Client: The target is the DeoR-like transcriptional repressor C-terminal sensor domain-containing protein from Enterobacteriaceae, possibly one domain of it: MKRSIAQAAVELVKPGHRIILDSGTTTFEIARMLRQHTDVIAMTNGMNVANALLEAEGVELLMTGGHLRRQSQSFYGDRAEQSLQNYHFDLLFLGVDAIDLDRGEYA
The starting binder is a nanobody, with both chains numbered straight through from their first residue: QVQLVESGGGLVQPGRSLRLSCAASGYTISRSLIAWYRQAPGKQRELVASIWPNGPNSYADSVKGRFTISRDNGKNTVYLQMNSLKPEDTAVYYCNVVFGDYWGQGTQVTVSS

This is the structural model for those sequences.
Amino acid sequence: MKRSIAQAAVELVKPGHRIILDSGTTTFEIARMLRQHTDVIAMTNGMNVANALLEAEGVELLMTGGHLRRQSQSFYGDRAEQSLQNYHFDLLFLGVDAIDLDRGEYA
Amino acid sequence: QVQLVESGGGLVQPGRSLRLSCAASGYTISRSLIAWYRQAPGKQRELVASIWPNGPNSYADSVKGRFTISRDNGKNTVYLQMNSLKPEDTAVYYCNVVFGDYWGQGTQVTVSS
């Protein structure tokens, strides 16, 4: 189930995309599948997601700042909000959904 | 201290409309990604709609064409206009500052004949 949803979502990612990944379990699975992608910029607030991307040489990894919530291993708060400002992103992966930020469509 | 307060829920018959409000205090939401989620009893919480500060609004397929998310930055408030309500829209609706991780307490929407 989650792997099937993650597989469909990862197929939306194309070279040249800038994407945002949250810290959810489905989003973690998407990150694991991005290891074969190239020319992708990914920003995340999740330590689990960042860790999944450590060896993804084709993905430029950006981390939000913010305050760590240890239970979810993710960063939140004003600094996390600020980290997203002044960047253009093509796709947002939020929970189990992928959102095309140019078209406002879910996957 | 940050508070999000949802209001506007209630019991309505199918086909009717409701407008939900999410008023923020202690935090300016004009530059935030804001989302509405809903959760029916015994089901997982699902994303309903989202609004980027300067970008397009997004909608779940199940509500597209019926619901409209909007923002009034002067009132520091986000709205969800819910038209043509169906019984399957019955849920508690929550607003959320996504990367701030702020949530409201929720407002109940019940659609039944």
């Amino acid at each position: 189930m989650k792997r099937s949803i993650a597989q469909a979502a990862v197929e939306l990612v194309k070279p040249g995309h800038r994407i945002i990944l949250d810290s959810g379990t489905t989003t973690f699975e998407i990150a694991r599948m991005l290891r074969q992608h190239t020319d992708v910029i990914a920003m995340t607030n999740g330590m689990n997601v960042a860790n999944a991307l450590l060896e993804a040489e084709g993905v430029e990894l950006l981390m939000t700042g913010g305050h760590l919530r240890r239970q979810s291993q993710s960063f939140y708060g004003d600094r996390a909000e600020q980290s997203l400002q002044n960047y253009h992103f093509d796709l947002l992966f939020l929970g189990v959904d992928a959102i095309d930020l140019d078209r406002g469509e879910y996957a | 201290q940050v508070q999000l307060v949802e209001s506007g829920g209630g019991l309505v018959q199918p086909g009717r409309s409701l407008r939900l409000s999410c008023a923020a205090s202690g935090y300016t939401i004009s530059r935030s990604l804001i989302a509405w989620y809903r959760q029916a009893p015994g089901k997982q919480r699902e994303l309903v709609a989202s609004i980027w500060p300067n970008g397009p609004n997004s909608y779940a397929d199940s509500v597209k064409g019926r619901f409209t998310i909007s923002r009034d930055n002067g009132k520091n408030t986000v709205y969800l206009q819910m038209n043509s309500l169906k019984p399957e829209d019955t849920a508690v609706y929550y607003c959320n500052v996504v990367f701030g991780d702020y949530w409201g307490q929720g407002t109940q929407v019940t659609v039944s004949s």

Consultant: Every structure here is computed, and so is every call on whether a mutation helps, hurts or leaves binding alone; none of it is measured.

Client: Could you kindly advise me whether S50Y with F99I weakens or strengthens the grip of this binder on the target?

Consultant: The prediction is that it weakens it. In the parent, F99 in CDR3 lies against the target's I20, N45 and L84, and its backbone hydrogen-bonds with the backbone of G77. S50 in CDR2 only grazes I99. The model settles on no reliable placement for the double mutant, so its new contacts are unknown. Isoleucine is still greasy but lacks the aromatic ring, which may matter in that pocket, though Y50 could equally be to blame. The parent stays.

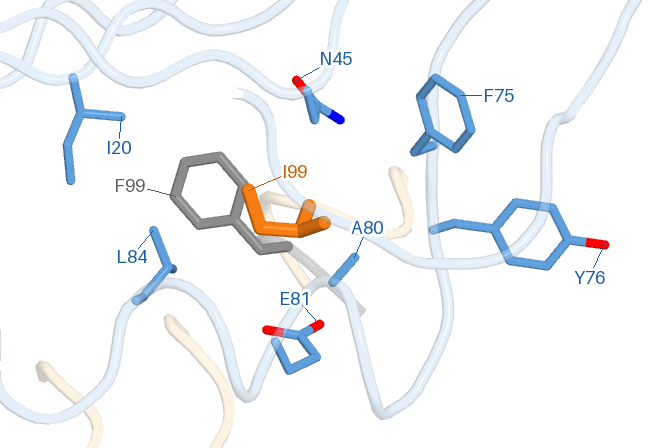
Close-up of F99I, with the old side chain in gray, the new one in orange and target residues, including I20, N45 and L84, in blue. Each close-up shows one of several predicted models, with close polar atoms joined by dashes; the text counts only contacts that most of the models share.

Client: Please excuse the basic question, but what does P56D do to affinity for the target?

Consultant: It is predicted to reduce it. P56, in CDR2, sits against L101 and D102 in a loop of the target. With aspartate there, the modelled complex loses its definition and no contact can be trusted. A likely reason is charge: D56 would bring a negative group close to the target's own D102. The parent is unchanged.

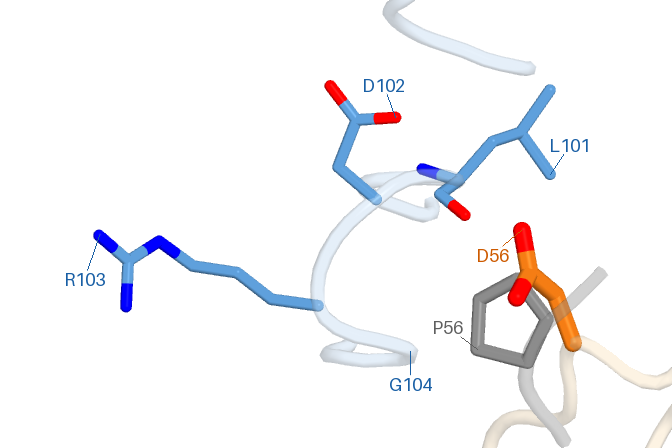
Close-up of P56D, laid onto the earlier design's pose, with the target's L101, D102, R103 and G104.

Client: Summarise the binding consequence of the D101E variant for the target.

Consultant: Unaltered binding, by prediction. D101 in CDR3 forms a salt bridge with the target's R69 and touches Y76. E101 keeps both, and W52 picks up a contact with L84. Glutamate carries the same negative charge on a slightly longer side chain, which probably explains the tie. With nothing gained, the parent stays.

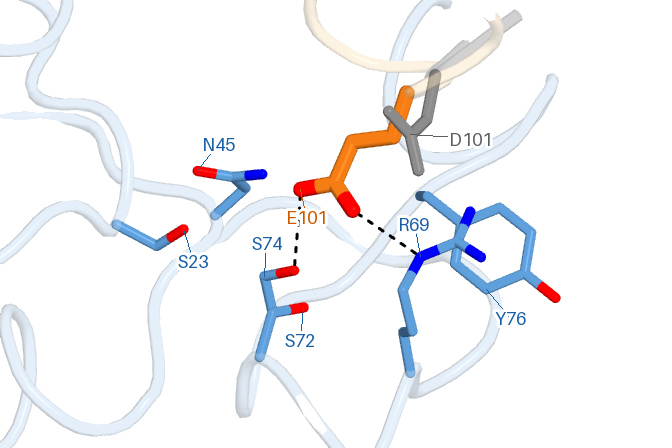
Close-up of D101E, with target residues including R69 and Y76.

Client: Tighter or looser binding after W52T?

Consultant: Neither, really, according to the model. W52 in CDR2 covers I20 and L101 on the target. The much smaller T52 rests on F89 instead, and the whole binder shifts a little. F99 gains a contact with E81, while P56 loses L101. These changes may roughly offset one another, so tryptophan does not look essential here. The parent still has W52.

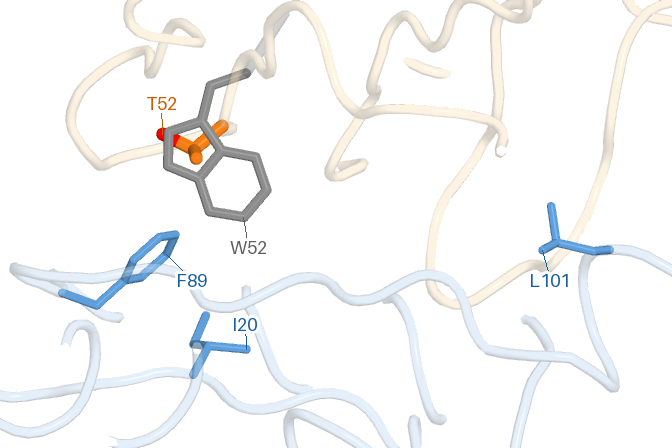
Close-up of W52T, with the target's I20, F89 and L101.

Client: What verdict would you give V97Y plus F99R for binding the target?

Consultant: Unfavourable; predicted binding goes down by a large margin. Both positions are in CDR3. V97 does little in the parent beyond brushing E81, whereas F99 is in the greasy spot by I20 and L84. The mutant has no dependable modelled placement. Putting a charged arginine among those oily residues is a plausible cause, but the two mutations were not separated. The parent holds.

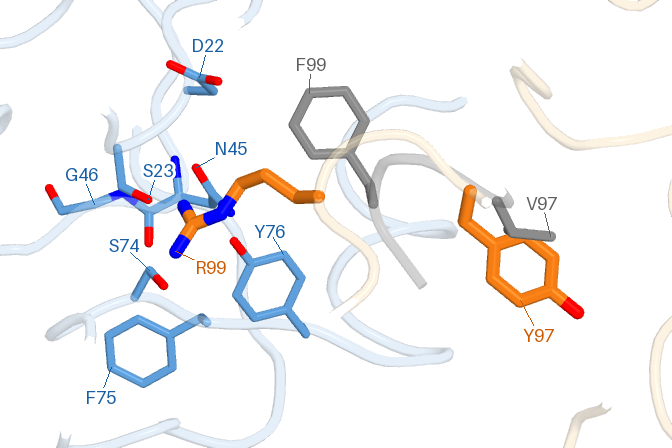
Close-up of F99R and V97Y, laid onto the earlier design's pose, with target residues including N45, F75 and Y76.

Client: I'm deciding whether to order the S32M, V98F variant of this binder. Does it bind the target better or worse than the parent?

Consultant: Worse; binding is expected to drop. S32 in CDR1 hydrogen-bonds to E81 on a target helix, and V98 in CDR3 sits against L94. The model cannot place the double mutant with confidence. Methionine cannot replace serine's hydrogen bond to E81, which may be part of the loss, but V98F could contribute too. The parent carries on unchanged.

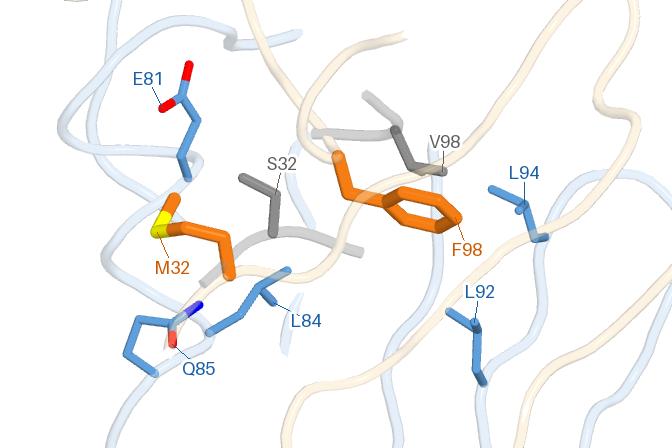
Close-up of V98F and S32M, with target residues including E81, L84 and L94.

Client: Could you kindly advise me whether W52I with D101G weakens or strengthens the binder's grip?

Consultant: Strengthens it, and by a large predicted margin. I52 leaves I20 and L101 and rests on F89. G101 gives up the salt bridge with R69, but its backbone now hydrogen-bonds to that same residue. The binder also shifts: L33 reaches L94, Y37 reaches V96, and the backbone of G100 pairs with that of G77, at the cost of P56's contact with L101 and V98's with L94. The gain may come from this resettling, and it cannot be assigned to either mutation alone. I52 and G101 both go into the new parent.

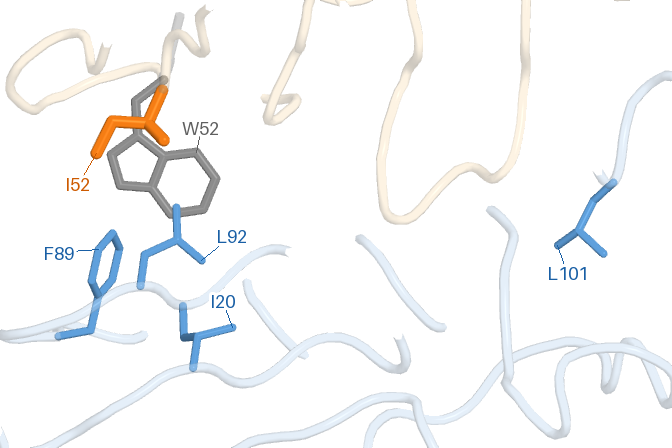
Close-up of W52I, with the target's I20, F89, L92 and L101.

Client: With those two on board, what does L33Y do to affinity for the target?

Consultant: It is predicted to raise it. L33 in CDR1 touches the strand residues L92 and L94. Y33 keeps L92 and adds I20 and L84. The pose moves again, and Y27 now hydrogen-bonds to the backbone of D78, while I52 loses F89 and Y37 loses V96. A larger aromatic side chain probably covers more of this greasy surface. Y33 joins I52 and G101 in the parent.

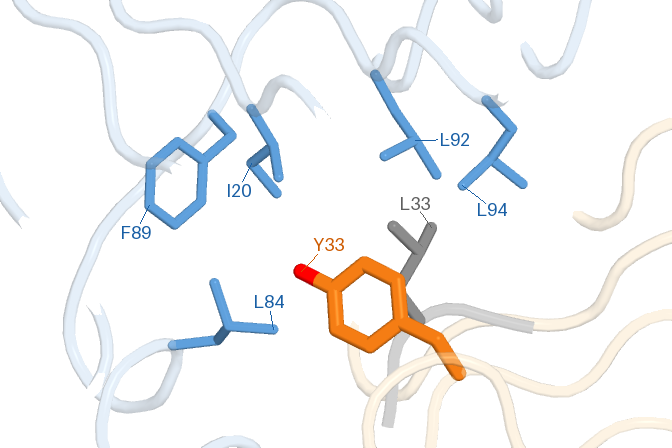
Close-up of L33Y, with target residues including I20, L84 and L92.

Client: Summarise the binding consequence of the S58F variant for the target.

Consultant: Enhanced binding, by prediction. S58 in CDR2 touches G104 and Y106 and hydrogen-bonds with the backbone of G104; its own backbone bonds to Y106. F58 gives up those hydrogen bonds and spreads over I99, G104, E105 and Y106. Nearby, K64 forms a salt bridge with E105 and D61 reaches Y106, while L47, S50 and A60 let go of Y106. The broad aromatic contact seems worth more than the lost hydrogen bonds. F58 is carried forward with I52, G101 and Y33.

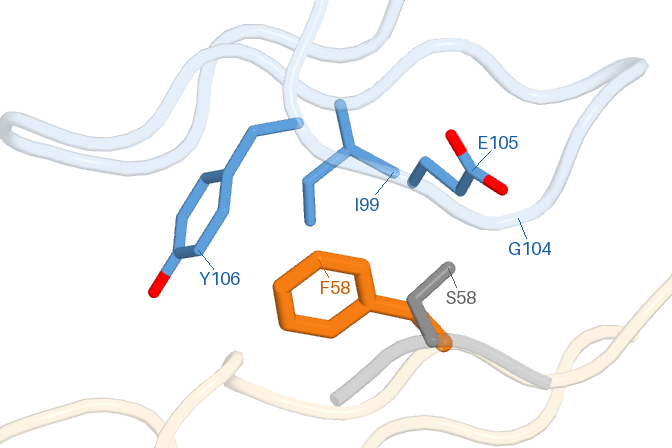
Close-up of S58F, with the target's I99, G104, E105 and Y106.

Client: Tighter or looser binding after I52A together with Y102F?

Consultant: Looser, the model suggests. In the current parent I52 sits on L101, and A52 barely reaches it. Y102 in CDR3 only skims R69, and F102 does the same. Alanine's smaller greasy surface is the likelier culprit, though the pair was never split. The parent keeps I52 and Y102.

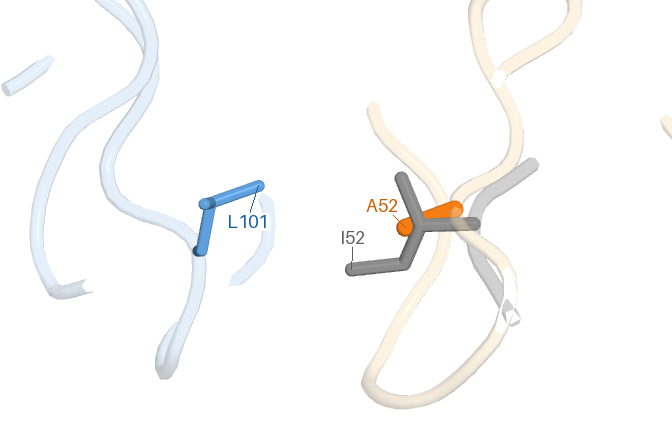
Close-up of I52A, with the target's L101.

Client: What verdict would you give R31T with N57I for binding the target?

Consultant: Unfavourable; binding goes down a long way in the prediction. Yet neither residue does much: R31 in CDR1 brushes Q85 and N57 in CDR2 brushes G104, and their replacements do likewise. The visible losses are elsewhere, with Y27 coming off G77 and Y33 off I20 and L84. The contacts don't show why these mutations would cause that, or which one matters. Both are dropped.

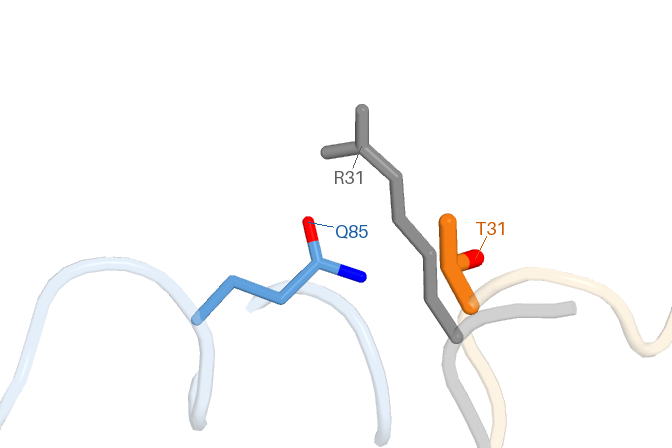
Close-up of R31T, with the target's Q85.

Client: I'm deciding whether to order the G100S, G101A variant. Does it bind the target better or worse than the parent?

Consultant: Worse; binding is expected to drop sharply. In CDR3, G100 pairs backbone to backbone with G77, and the backbone of G101 hydrogen-bonds to R69. S100 bonds to E81 instead, and A101 makes only faint contacts. The pose shifts, and Y27 loses both G77 and D78. Even small side chains may be too much for this tight turn of the interface, though the two changes came together. The glycines stay.

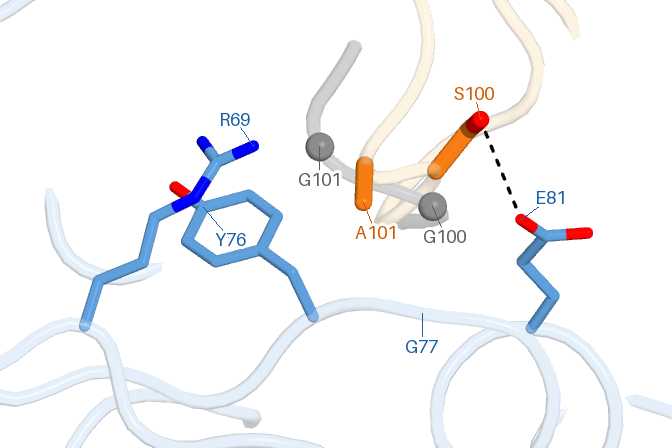
Close-up of G100S and G101A, with the target's R69, Y76, G77 and E81.

Client: Could you kindly advise me whether Y27L with G100M weakens or strengthens the grip?

Consultant: Weakens it, by a wide predicted margin. Y27 in CDR1 touches G77, D78 and E81, and hydrogen-bonds to E81 and to the backbone of D78. L27 has no steady contact with the target. M100 keeps the backbone pairing with G77 and adds contacts with D78 and E81, so it does not obviously fail. Leucine cannot make tyrosine's hydrogen bonds, which is a reasonable suspicion but not proof. The parent stands.

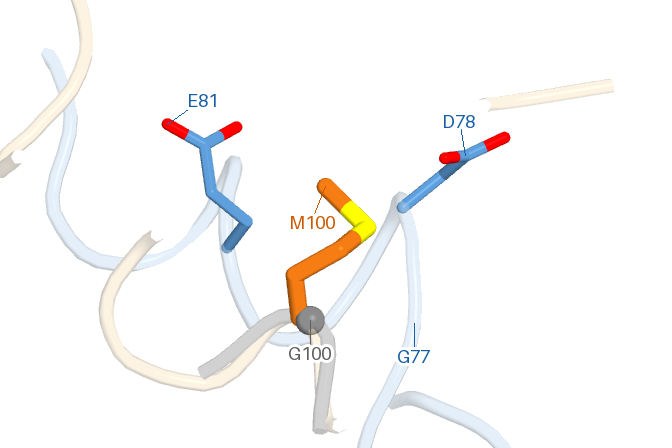
Close-up of G100M, with the target's G77, D78 and E81.

Client: The starting design had tryptophan at 52. What does I52W do to affinity for the target now?

Consultant: It reduces it greatly, by prediction, even though W52 looks busy: it touches I99 and L101 and hydrogen-bonds to the backbone of L101. Meanwhile Y27 gives up G77 and D78 for a hydrogen bond to Q85. The bulky side chain may no longer fit alongside the rest of the current interface. More local contact is not always better binding. I52 remains.

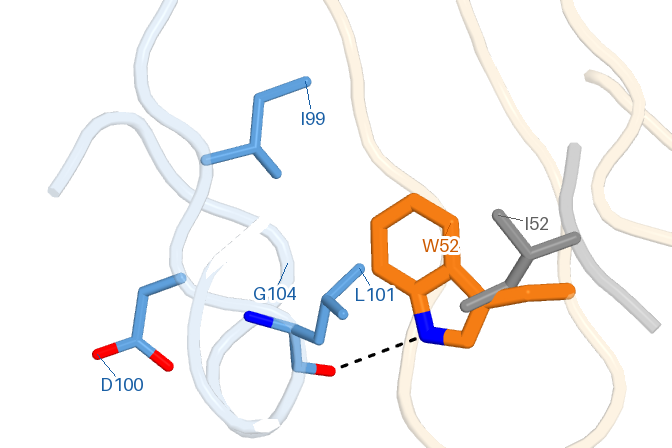
Close-up of I52W, with the target's I99, D100, L101 and G104.

Client: Summarise the binding consequence of the Y27A variant for the target.

Consultant: Strongly reduced binding, by prediction. This mutation stands alone, so the loss belongs to position 27. A27 touches nothing steadily, and the contacts with G77, D78 and E81 vanish along with both hydrogen bonds. V97 gains E81 and F99 gains D22, but F99 loses L92 and L47 loses D97. Alanine has neither the ring nor the hydroxyl, so tyrosine's work goes undone. Y27 stays.

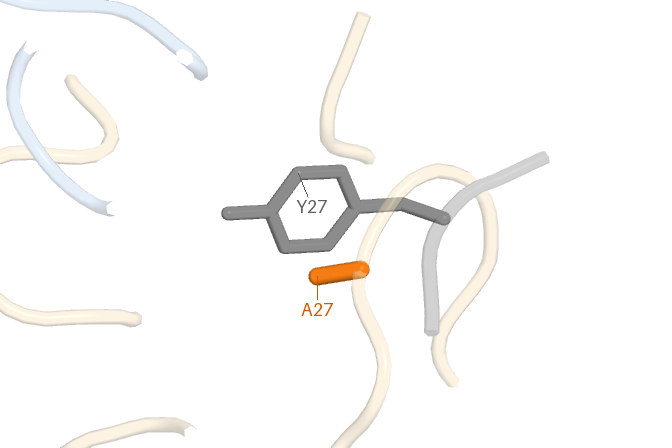
Close-up of Y27A, with the old binder laid onto the new pose and no target residue near enough to be drawn.

Client: Tighter or looser binding after Y27D with F58L?

Consultant: Much looser, the model says. Neither D27 nor L58 keeps a steady hold on the target, so the anchors at both positions go. The pose shifts, S32 loses its hydrogen bond to E81, and I52 loses L101. An acid at 27 would also face the negative D78 and E81, a probable handicap, but F58L shares the suspicion. The parent is untouched.

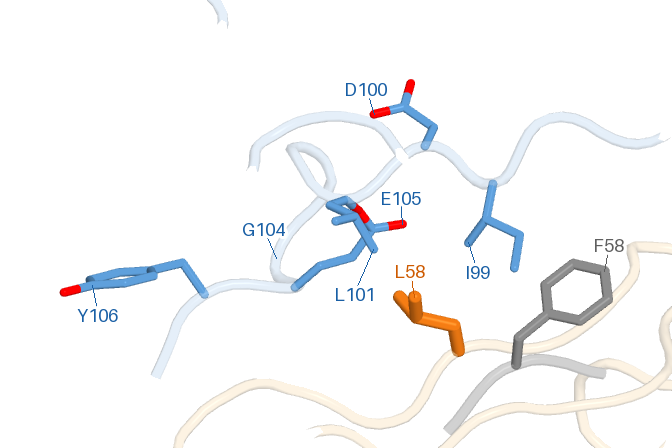
Close-up of F58L, with target residues including I99, G104, E105 and Y106.

Client: What verdict would you give F99V with G101R for binding the target?

Consultant: Unfavourable; predicted binding falls steeply. The parent's F99 touches I20, N45, L84 and L92, and the backbone of G101 bonds to R69. The model finds no trustworthy placement for the mutant. R101 would put a positive charge near the positive R69, which may hurt, while V99 is smaller than phenylalanine. Their shares can't be told apart. The parent remains.

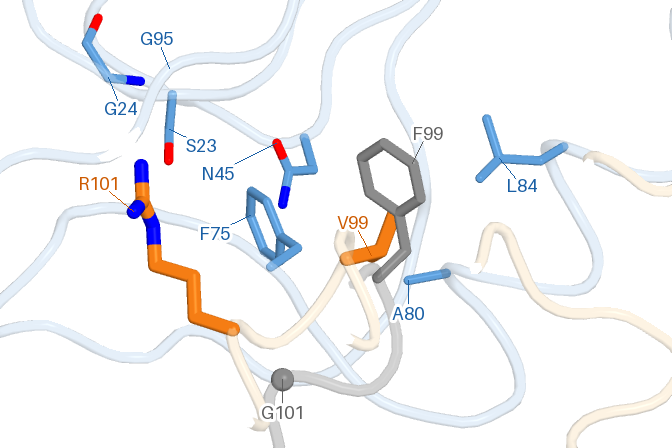
Close-up of F99V and G101R, with target residues including N45, F75 and L84.

Client: I'm deciding whether to order the F58V variant. Does it bind the target better or worse than the parent?

Consultant: Worse; binding is predicted to drop. V58 still touches I99, G104, E105 and Y106, so the list of neighbours hides the difference. Around it, P56 loses D102 and R103 and D61 loses Y106, though L47 regains Y106. Valine is smaller and has no aromatic ring, so it probably covers the same patch less fully. F58 stays.

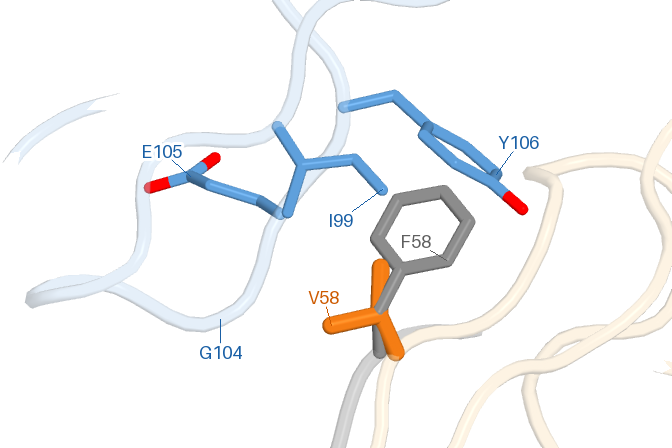
Close-up of F58V, with the target's I99, G104, E105 and Y106.

Client: Which design comes out on top, then?

Consultant: The parent carrying L33Y, W52I, S58F and D101G, predicted to bind far better than the starting design: QVQLVESGGGLVQPGRSLRLSCAASGYTISRSYIAWYRQAPGKQRELVASIIPNGPNFYADSVKGRFTISRDNGKNTVYLQMNSLKPEDTAVYYCNVVFGGYWGQGTQVTVSS

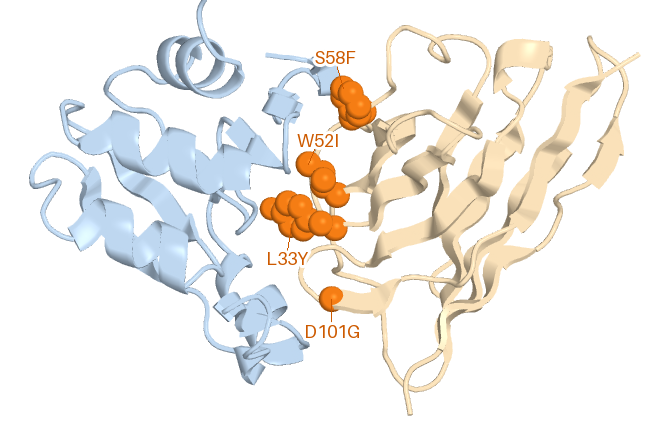
The whole final complex, with the target in pale blue, the binder in pale orange and the side chains that differ from the start as orange spheres.

Client: What does this target want from a binder?

Consultant: The predictions favor a tyrosine at 27, able to touch G77 and D78 and hydrogen-bond to E81; alanine alone there costs a great deal. They favor an aromatic at 33 over I20 and L84, and phenylalanine at 58 along I99 to Y106, where serine and valine both do less well. At 52, a mid-sized greasy side chain suits the improved design: tryptophan is much worse, and alanine looked too small, though it came with Y102F.

Other lessons carry more doubt. F99 fills a greasy pocket, and every replacement tried there did worse, but always with a partner mutation. Glycines at 100 and 101 let the backbone meet G77 and R69; adding side chains went badly, again only in pairs. S32 is worth keeping for its hydrogen bond to E81, as is K64 for its salt bridge with E105, which was never tested directly.

As for what to avoid, the predictions speak against an acid at 56, beside D102. They also give reason to be wary of an acid at 27 near D78 and E81, a charge at 99, or a positive charge at 101 near R69. And leave R31 and N57 as a pair alone, even though the contacts don't say why.